Mutations at the interface of a nanobody with Rhodococcus sigma-70 region 4

The nanobody studied here covers a surface on region 4 of Rhodococcus sigma-70 formed by two helical stretches and the loop that follows the second. Aromatic and aliphatic side chains lie there beside polar and charged ones.

Target sequence: MSFNDHDDAADLGRARVVVDEAGAAGLARRPWQHPGQPASDGDLVRFTAWTARDARTTDPAVVGAGLRLLASARAELDQSEAGLLFAARGAGMTWTQIADALGLSSAQAAQQRLNRVLTRVTGPDTES

Starting nanobody: EVQLVESGGGLVQAGGSLRLSCVASGIIIKNKAMAWYRQPPGNERDWVATITGDRTAYADSVKGRFTVSRDNAKNTLYLQMNSLEPEDTATYYCWDIKRDIWGQGTLVTVSS

Predicted structure:
Amino acid sequence: MSFNDHDDAADLGRARVVVDEAGAAGLARRPWQHPGQPASDGDLVRFTAWTARDARTTDPAVVGAGLRLLASARAELDQSEAGLLFAARGAGMTWTQIADALGLSSAQAAQQRLNRVLTRVTGPDTES
Amino acid sequence: EVQLVESGGGLVQAGGSLRLSCVASGIIIKNKAMAWYRQPPGNERDWVATITGDRTAYADSVKGRFTVSRDNAKNTLYLQMNSLEPEDTATYYCWDIKRDIWGQGTLVTVSS
């Protein structure tokens, strides 16, 4: 059990509010978002990076919030990667074909990639 | 203390079946990412199968013959091995992927 999980969640929540109030609340809903689901942290990070391209208008609080969301945004990508690897197997792709798609040197590397991604994914092993 | 204990290995003739068990203690394995690996005599450990939630993935060499599953009530991971071949001879290990915890292994010998 990690005592930092609750503190980390609160920090992420505060960061999301900062980015939402900076304009991300107006982002268009993605086709894969459930009704009422907020923007993904990946979208919030991209929005933050986009708004920060002009140093004259850059707010350090917003940039800081974007930085705090990076780990969560990477975790979202890891969840997508795991999902795609399972989907590729379900579609009949061999591990050699998956390795080629990922730019890896061998089927064994692709198999290891699945297990390494699963060590980083926080969603399936935690409360949703 | 977290432990994984494999059992169910033994000697079986080619074409036969075995079910391996991996009993977890000190942790709950429900929805956890778990894997089976095997180490053939004189060789490196090879990945066999992975399960997370309801999703499963298998090495090409065992797909269609082996099935990974779990019984949450018994906190136990299973590997059902059918149509066994001599090439399946190995010590089989279960692995809690996120915690990086391995069991001690159970030996499977498939004779021709």

Numbering is sequential along each chain and follows no antibody scheme. The target presents Phe86, Arg89 and Trp95 on one helical stretch, Gln111, Asn115, Leu118 and Thr119 on the other, and a loop beginning at Val121. Mutated residues always belong to the binder, and the residues they contact to the target. All structures and changes in binding are computed, and none is confirmed by measurement. Each mutant is compared with its parent, the best design at that point.

Mutant 1. Threonine 52 to tryptophan and aspartate 54 to serine in CDR2 are combined with isoleucine 97 to alanine in CDR3. Thr52 rests against Phe86 and Leu118, Asp54 has no lasting contact, and Ile97 covers Asn115, Leu118 and Thr119. Placed in the parent, these mutations shift predicted binding very unfavorably. No reliable bound structure emerges, so the loss cannot be assigned to any one of them, and none is kept.

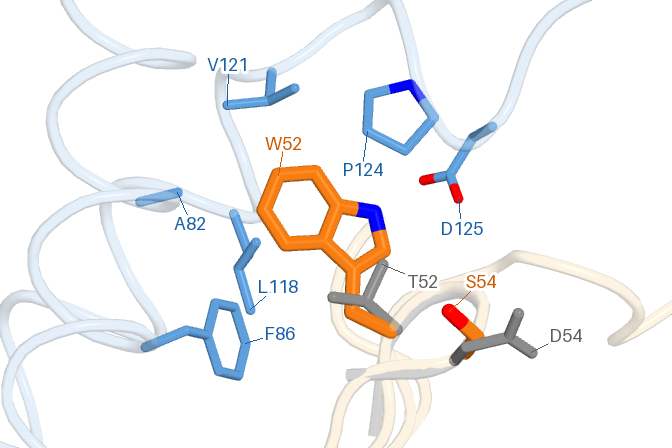
Threonine 52 to tryptophan and aspartate 54 to serine on the parent's pose, with old side chains gray, new ones orange, and target residues including Phe86, Leu118 and Pro124 blue. Each close-up shows one of several predicted models, with close polar atoms joined by dashes; only those that persist from model to model count as bonds in the text.

Mutant 2. Tyrosine 58 to methionine alters a CDR2 residue whose backbone hydrogen-bonds to target Arg89 and Trp95. Once methionine is in the sequence, affinity is expected to be about unchanged, and the parent stays. The bonds persist, presumably because they do not require the tyrosine ring. Elsewhere, binder Thr50 gains contact with Leu114 and binder Ile97 loses Thr119.

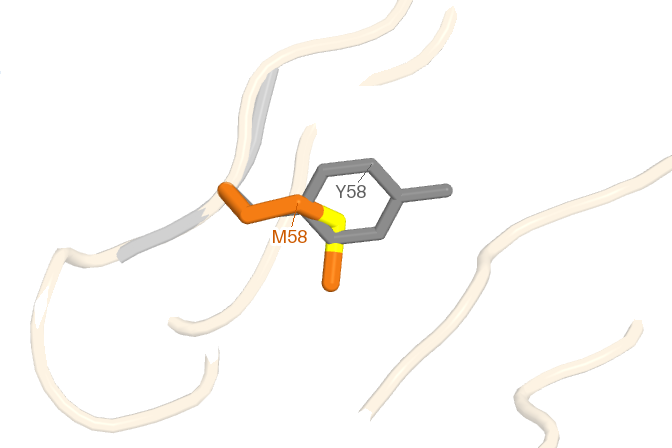
Tyrosine 58 to methionine, with no target residue near enough to be drawn.

Mutant 3. Threonine 52 to tryptophan, at the contact with Phe86 and Leu118, is paired with aspartate 54 to serine, at a position with no steady partner. Per the model, the pair probably impairs recognition of the target severely, and it is discarded. The binder cannot be placed with confidence even with Ile97 present, so the loss in the first mutant does not require Ala97.

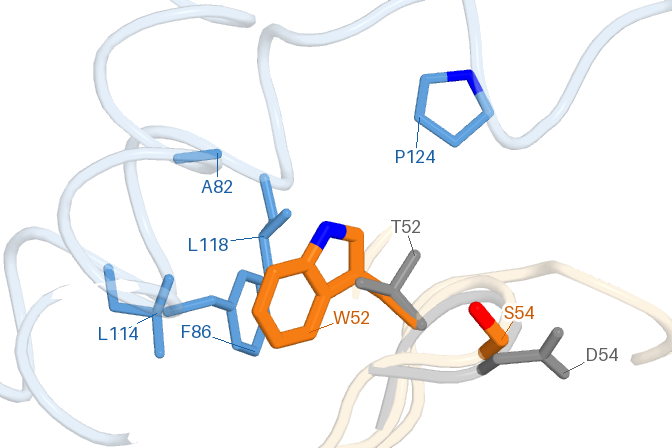
Threonine 52 to tryptophan and aspartate 54 to serine on the parent's pose, near target Ala82, Phe86 and Leu118.

Mutant 4. Arginine 55 to tryptophan replaces a CDR2 side chain lying against Phe86. The predicted annotation is strongly affinity-reducing, and Arg55 stays. No dependable complex is obtained; possibly the broad, rigid indole cannot fit where the flexible arginine does.

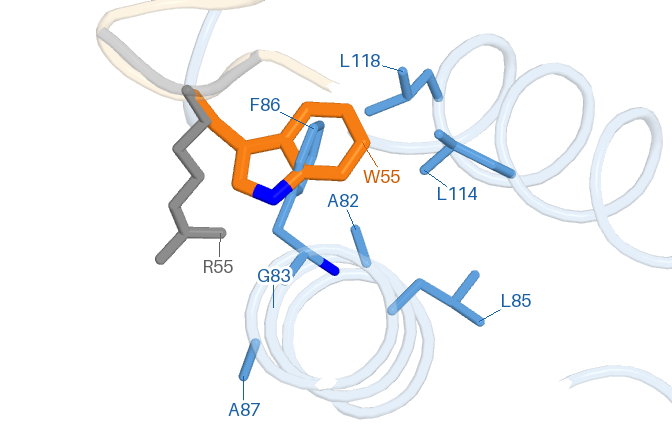
Arginine 55 to tryptophan on the parent's pose, near target Ala82, Gly83 and Phe86.

Mutant 5. Asparagine 31 to valine changes a CDR1 residue that only grazes Pro124. According to the prediction, this mutant binds far worse than the parent, and it is dropped. Its placement is uncertain, and so marginal a contact does not explain the loss, which may instead reflect a change in the shape of CDR1.

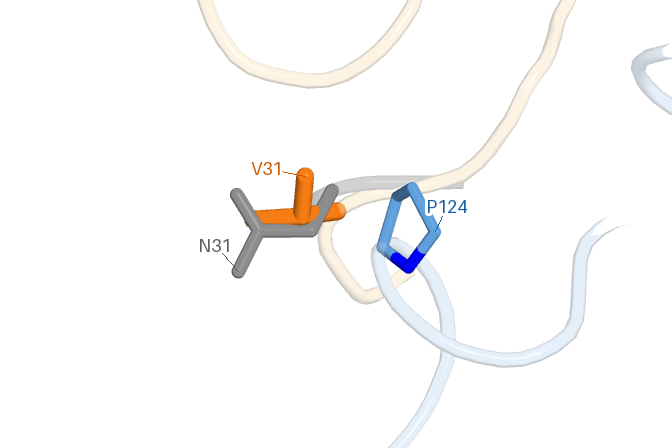
Asparagine 31 to valine on the parent's pose, beside target Pro124.

Mutant 6. Threonine 52 to tryptophan and isoleucine 97 to alanine are joined by alanine 57 to valine in CDR2. Thr52 touches Phe86 and Leu118, Ala57 touches Phe86, and Ile97 meets Asn115, Leu118 and Thr119. Placed in the parent, the set leaves predicted binding about where it was and is not adopted. Trp52 keeps the threonine's partners and adds Gln79, Ala82 and Val121, while Val57 adds target Arg89 and Trp95. Ala97 retains only Leu118, and the binder's own Trp95 picks up Thr119. Gains in CDR2 may be offset by the shorter side chain in CDR3.

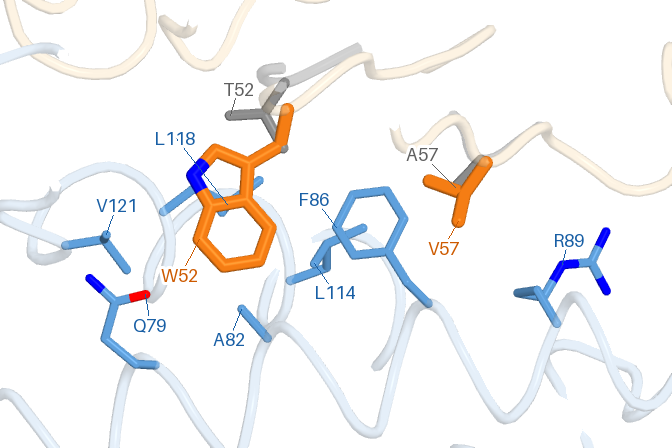
Threonine 52 to tryptophan and alanine 57 to valine, with target Gln79, Ala82, Phe86, Arg89 and Leu118.

Mutant 7. Threonine 52 to tryptophan and alanine 57 to valine are made without other changes. Both original residues touch Phe86, and Thr52 also meets Leu118. With the pair in the sequence, affinity is predicted to be higher, and this mutant becomes the parent. Trp52 spans Gln79, Ala82, Phe86, Leu118 and the loop from Val121 to Pro124, hydrogen-bonding to the backbone of Thr122. Val57 lies against target Phe86, Arg89 and Trp95. The larger side chains probably fill this partly hydrophobic surface more completely, although neither is tested alone. Comparison with mutant 6 favors isoleucine over alanine at position 97 in this background.

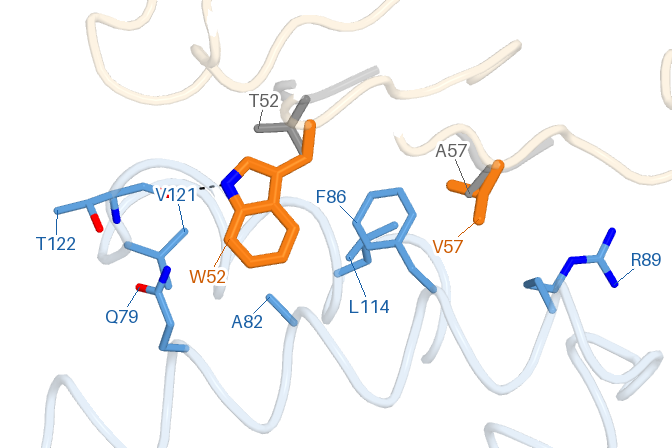
Threonine 52 to tryptophan and alanine 57 to valine, with target Phe86, Arg89, Val121 and Thr122.

Mutant 8. Threonine 50 to lysine, arginine 55 to histidine and tyrosine 58 to isoleucine all fall in CDR2. Thr50 touches Leu114 and hydrogen-bonds to Asn115, Arg55 meets Phe86, and the Tyr58 backbone bonds to target Arg89 and Trp95. Per the model, the combination probably weakens recognition greatly, so the parent stands. No convincing pose is found. A long, positive lysine may be hard to accommodate at position 50, but its effect is not isolated.

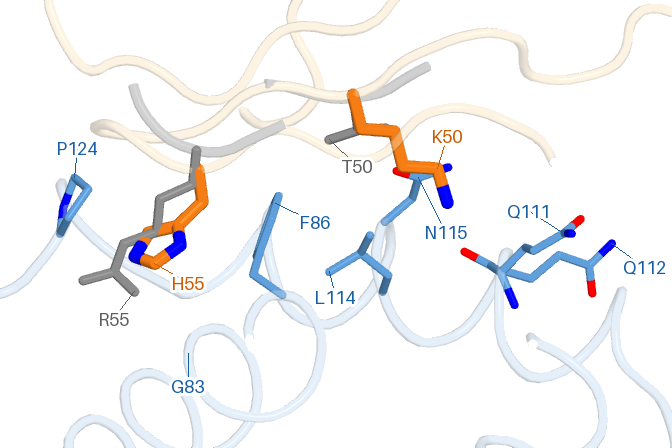
Arginine 55 to histidine and threonine 50 to lysine on the parent's pose, near target Phe86, Leu114 and Asn115.

Mutant 9. Threonine 50 to aspartate replaces the residue that contacts Leu114 and bonds to Asn115. The computed annotation is sharply affinity-reducing, and the mutant is set aside. The bound arrangement is unresolved. In this parent, the surroundings may fail to compensate for removing a carboxylate from water.

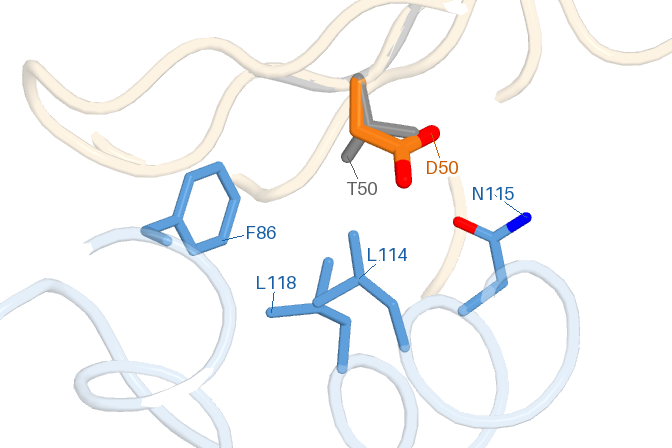
Threonine 50 to aspartate on the parent's pose, with target Phe86, Leu114, Asn115 and Leu118.

Mutant 10. Glycine 53 to isoleucine in CDR2 accompanies valine 57 to leucine and isoleucine 97 to serine. Gly53 brushes Pro124, Val57 touches target Phe86, Arg89 and Trp95, and Ile97 covers Asn115, Leu118 and Thr119. According to the prediction, the mutant binds much worse than the parent, which is retained. Leu57 adds Leu114, but Ile53 finds no steady partner and Ser97 keeps only Leu118. Binder Trp52 loses Gly123, Pro124 and its bond to Thr122. Reduced contact with both loop and helix plausibly accounts for the decline.

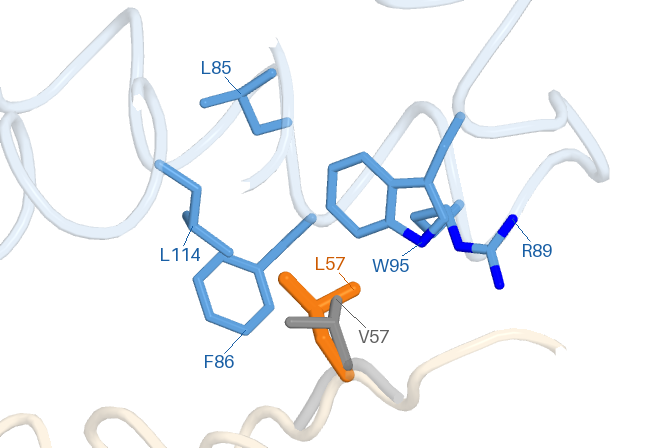
Valine 57 to leucine, with target Phe86, Arg89, Trp95 and Leu114.

Mutant 11. Arginine 55 to valine and tyrosine 58 to aspartate come with lysine 98 to arginine in CDR3. Arg55 leans on Phe86, the Tyr58 backbone bonds to target Arg89 and Trp95, and Lys98 bonds to the backbone of Val121. Introduced into the parent, they shift modelled binding very unfavorably and are not kept. Without a trustworthy structure, the contacts offer no explanation.

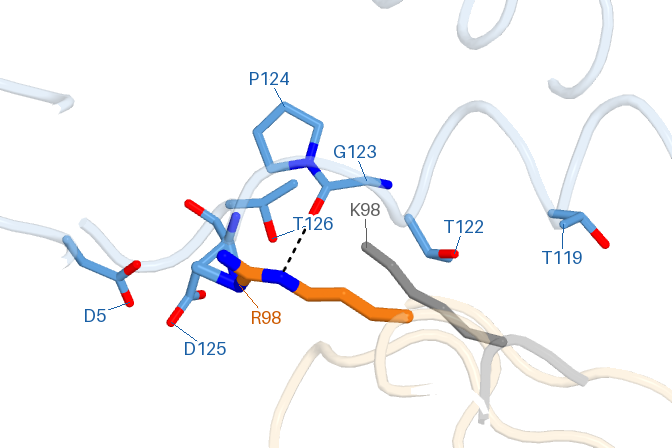
Lysine 98 to arginine, near target Thr119, Thr122 and Asp125.

Mutant 12. Alanine 59 to aspartate changes a CDR2 residue with no persistent target contact. Once aspartate is present, affinity is expected to be higher, and the mutant becomes the parent. Asp59 forms a hydrogen bond with Gln111. A carboxylate is a good acceptor for a glutamine amide, and this added bond is the likely source of the gain.

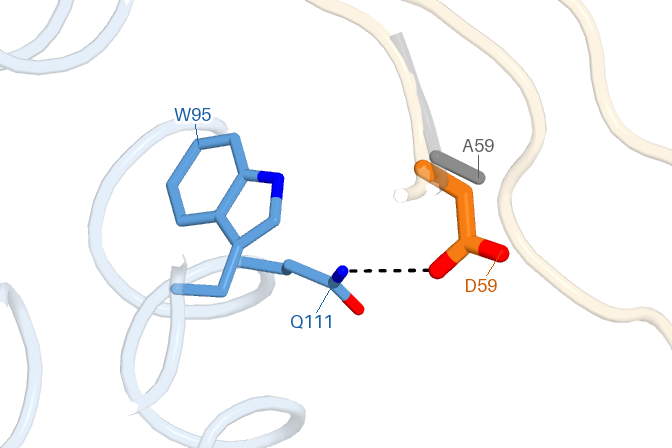
Alanine 59 to aspartate, with target Trp95 and Gln111.

Mutant 13. Tryptophan 52 to aspartate is combined with valine 57 to alanine and aspartate 59 to alanine. Trp52 bridges the target's helices and loop, Val57 meets target Phe86, Arg89 and Trp95, and Asp59 bonds to Gln111. Per the model, these changes probably impair recognition severely, and the parent remains. No reliable complex results, as might follow from removing both packing surface and a hydrogen bond while putting a charge beside Phe86 and Leu118.

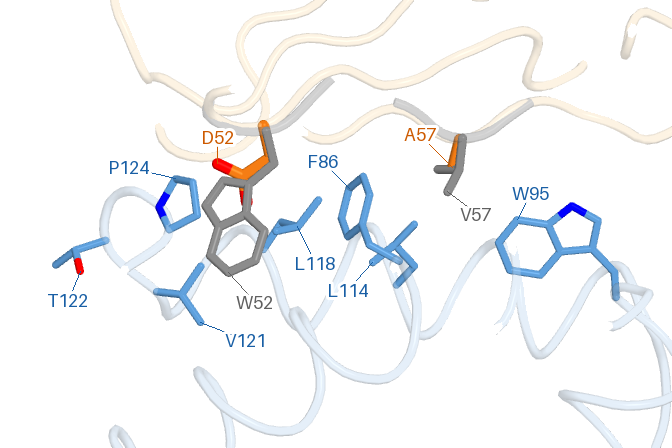
Tryptophan 52 to aspartate and valine 57 to alanine on the parent's pose, near target Phe86, Trp95, Leu118 and Thr122.

Mutant 14. Tryptophan 52 to tyrosine exchanges the ring that reaches from Gln79, Ala82, Phe86 and Leu118 to the loop, where it bonds to Thr122. The predicted annotation is strongly affinity-reducing, so Trp52 stays. The mutant has no well-defined placement. Aromatic character alone appears insufficient, perhaps because tyrosine is narrower and holds its hydrogen-bond donor in a different position.

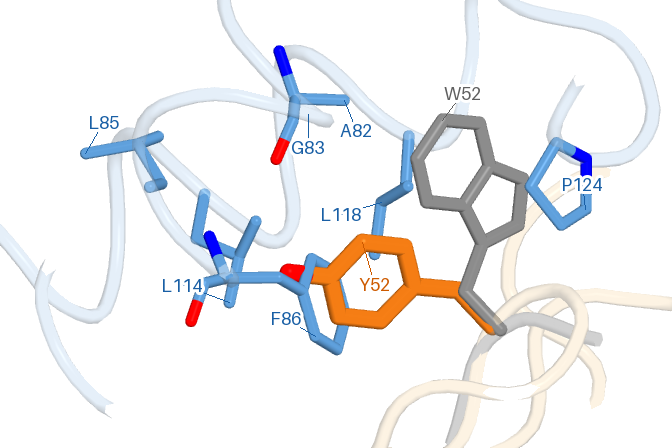
Tryptophan 52 to tyrosine on the parent's pose, near target Ala82, Phe86, Leu118 and Pro124.

Mutant 15. Glycine 53 to glutamine and arginine 55 to tyrosine alter a faint contact with Pro124 and a packing contact with Phe86, respectively. According to the prediction, the mutant binds worse than the parent and is not carried forward. Gln53 and binder Asn31 now rest on Pro124, and Tyr55 keeps Phe86, but binder Trp52 loses Gly123, Pro124 and the Thr122 bond. The same losses occur in mutant 10, suggesting that a side chain at position 53 hinders the tryptophan's approach to the loop.

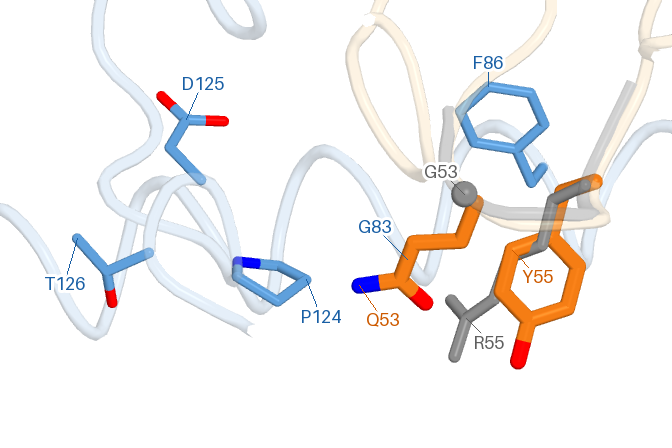
Arginine 55 to tyrosine and glycine 53 to glutamine, with target Gly83, Phe86 and Pro124.

Mutant 16. Threonine 50 to aspartate, aspartate 54 to serine and isoleucine 97 to alanine are made together. Thr50 bonds to Asn115, Asp54 has no steady partner, and Ile97 covers Asn115, Leu118 and Thr119. Placed in the parent, the set shifts predicted binding favorably and is adopted. Asp50 lies against Phe86 and Leu118, Ser54 remains without a partner, and Ala97 keeps Leu118. Binder Trp95 gains Thr119, while binder Tyr37 and Lys98 lose their bonds to Asn115 and Val121, respectively. These contacts do not readily explain the gain. The smaller Ala97 may make room for Asp50, but Ser54 and Asp59 also distinguish this design from mutant 9, so no single mutation can be credited.

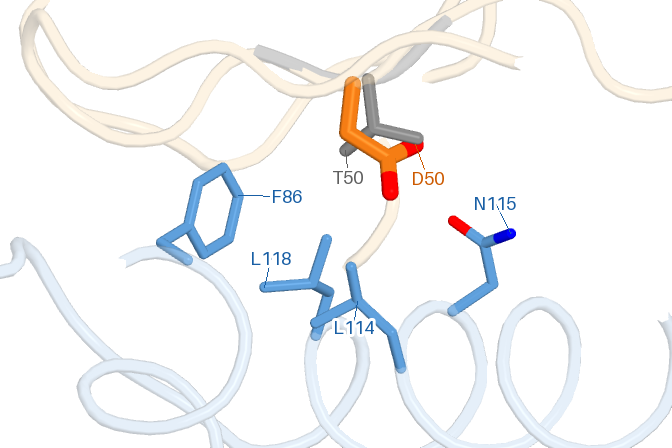
Threonine 50 to aspartate, with target Phe86, Leu114, Asn115 and Leu118.

Mutant 16 is the best design overall and is predicted to bind far better than the starting nanobody, with a confidently modelled interface. It carries Trp52 and Val57 from mutant 7, Asp59 from mutant 12, and its own Asp50, Ser54 and Ala97.

Final sequence: EVQLVESGGGLVQAGGSLRLSCVASGIIIKNKAMAWYRQPPGNERDWVADIWGSRTVYDDSVKGRFTVSRDNAKNTLYLQMNSLEPEDTATYYCWDAKRDIWGQGTLVTVSS

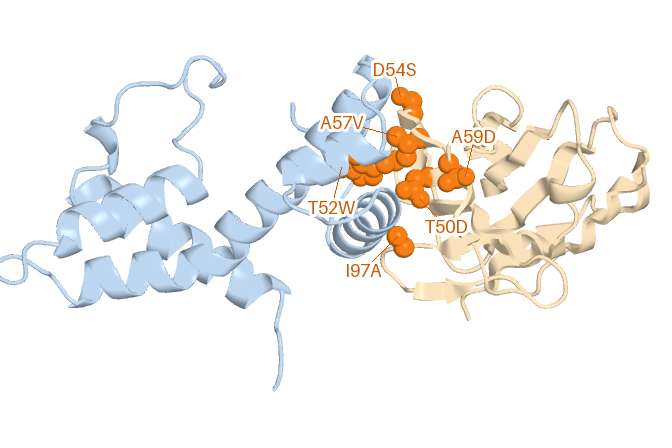
The final complex, with the target pale blue, the binder pale orange, and side chains that differ from the start as orange spheres.

Against this target, the predictions favor an interface carried mainly by CDR2 and centered on target Phe86 and Leu118. Binder position 52 calls for tryptophan, which reaches from the helices to the backbone of Thr122, although it succeeds here only alongside the compact, hydrophobic valine at 57. Position 59 benefits from aspartate as an acceptor for Gln111. Position 58 acts through its backbone and accepts methionine as well as tyrosine. In the binder's framework, Trp47 rests on target Trp95 and Gln111, and Asp60 forms a salt bridge with Arg89, which also lies near the like charge of binder Lys63; none of these framework positions is tested.

The predictions favor keeping binder Asn31, Gly53 and Arg55. They disfavor valine at 31, tyrosine at 52 and tryptophan at 55, and, on the weaker evidence of combined mutations, aspartate at 52 and bulky side chains at 53. Aspartate at 50 and alanine at 97 are each unfavorable when added alone to the mutant 7 sequence, yet both appear in the best design, so the predictions support them only as part of that combination.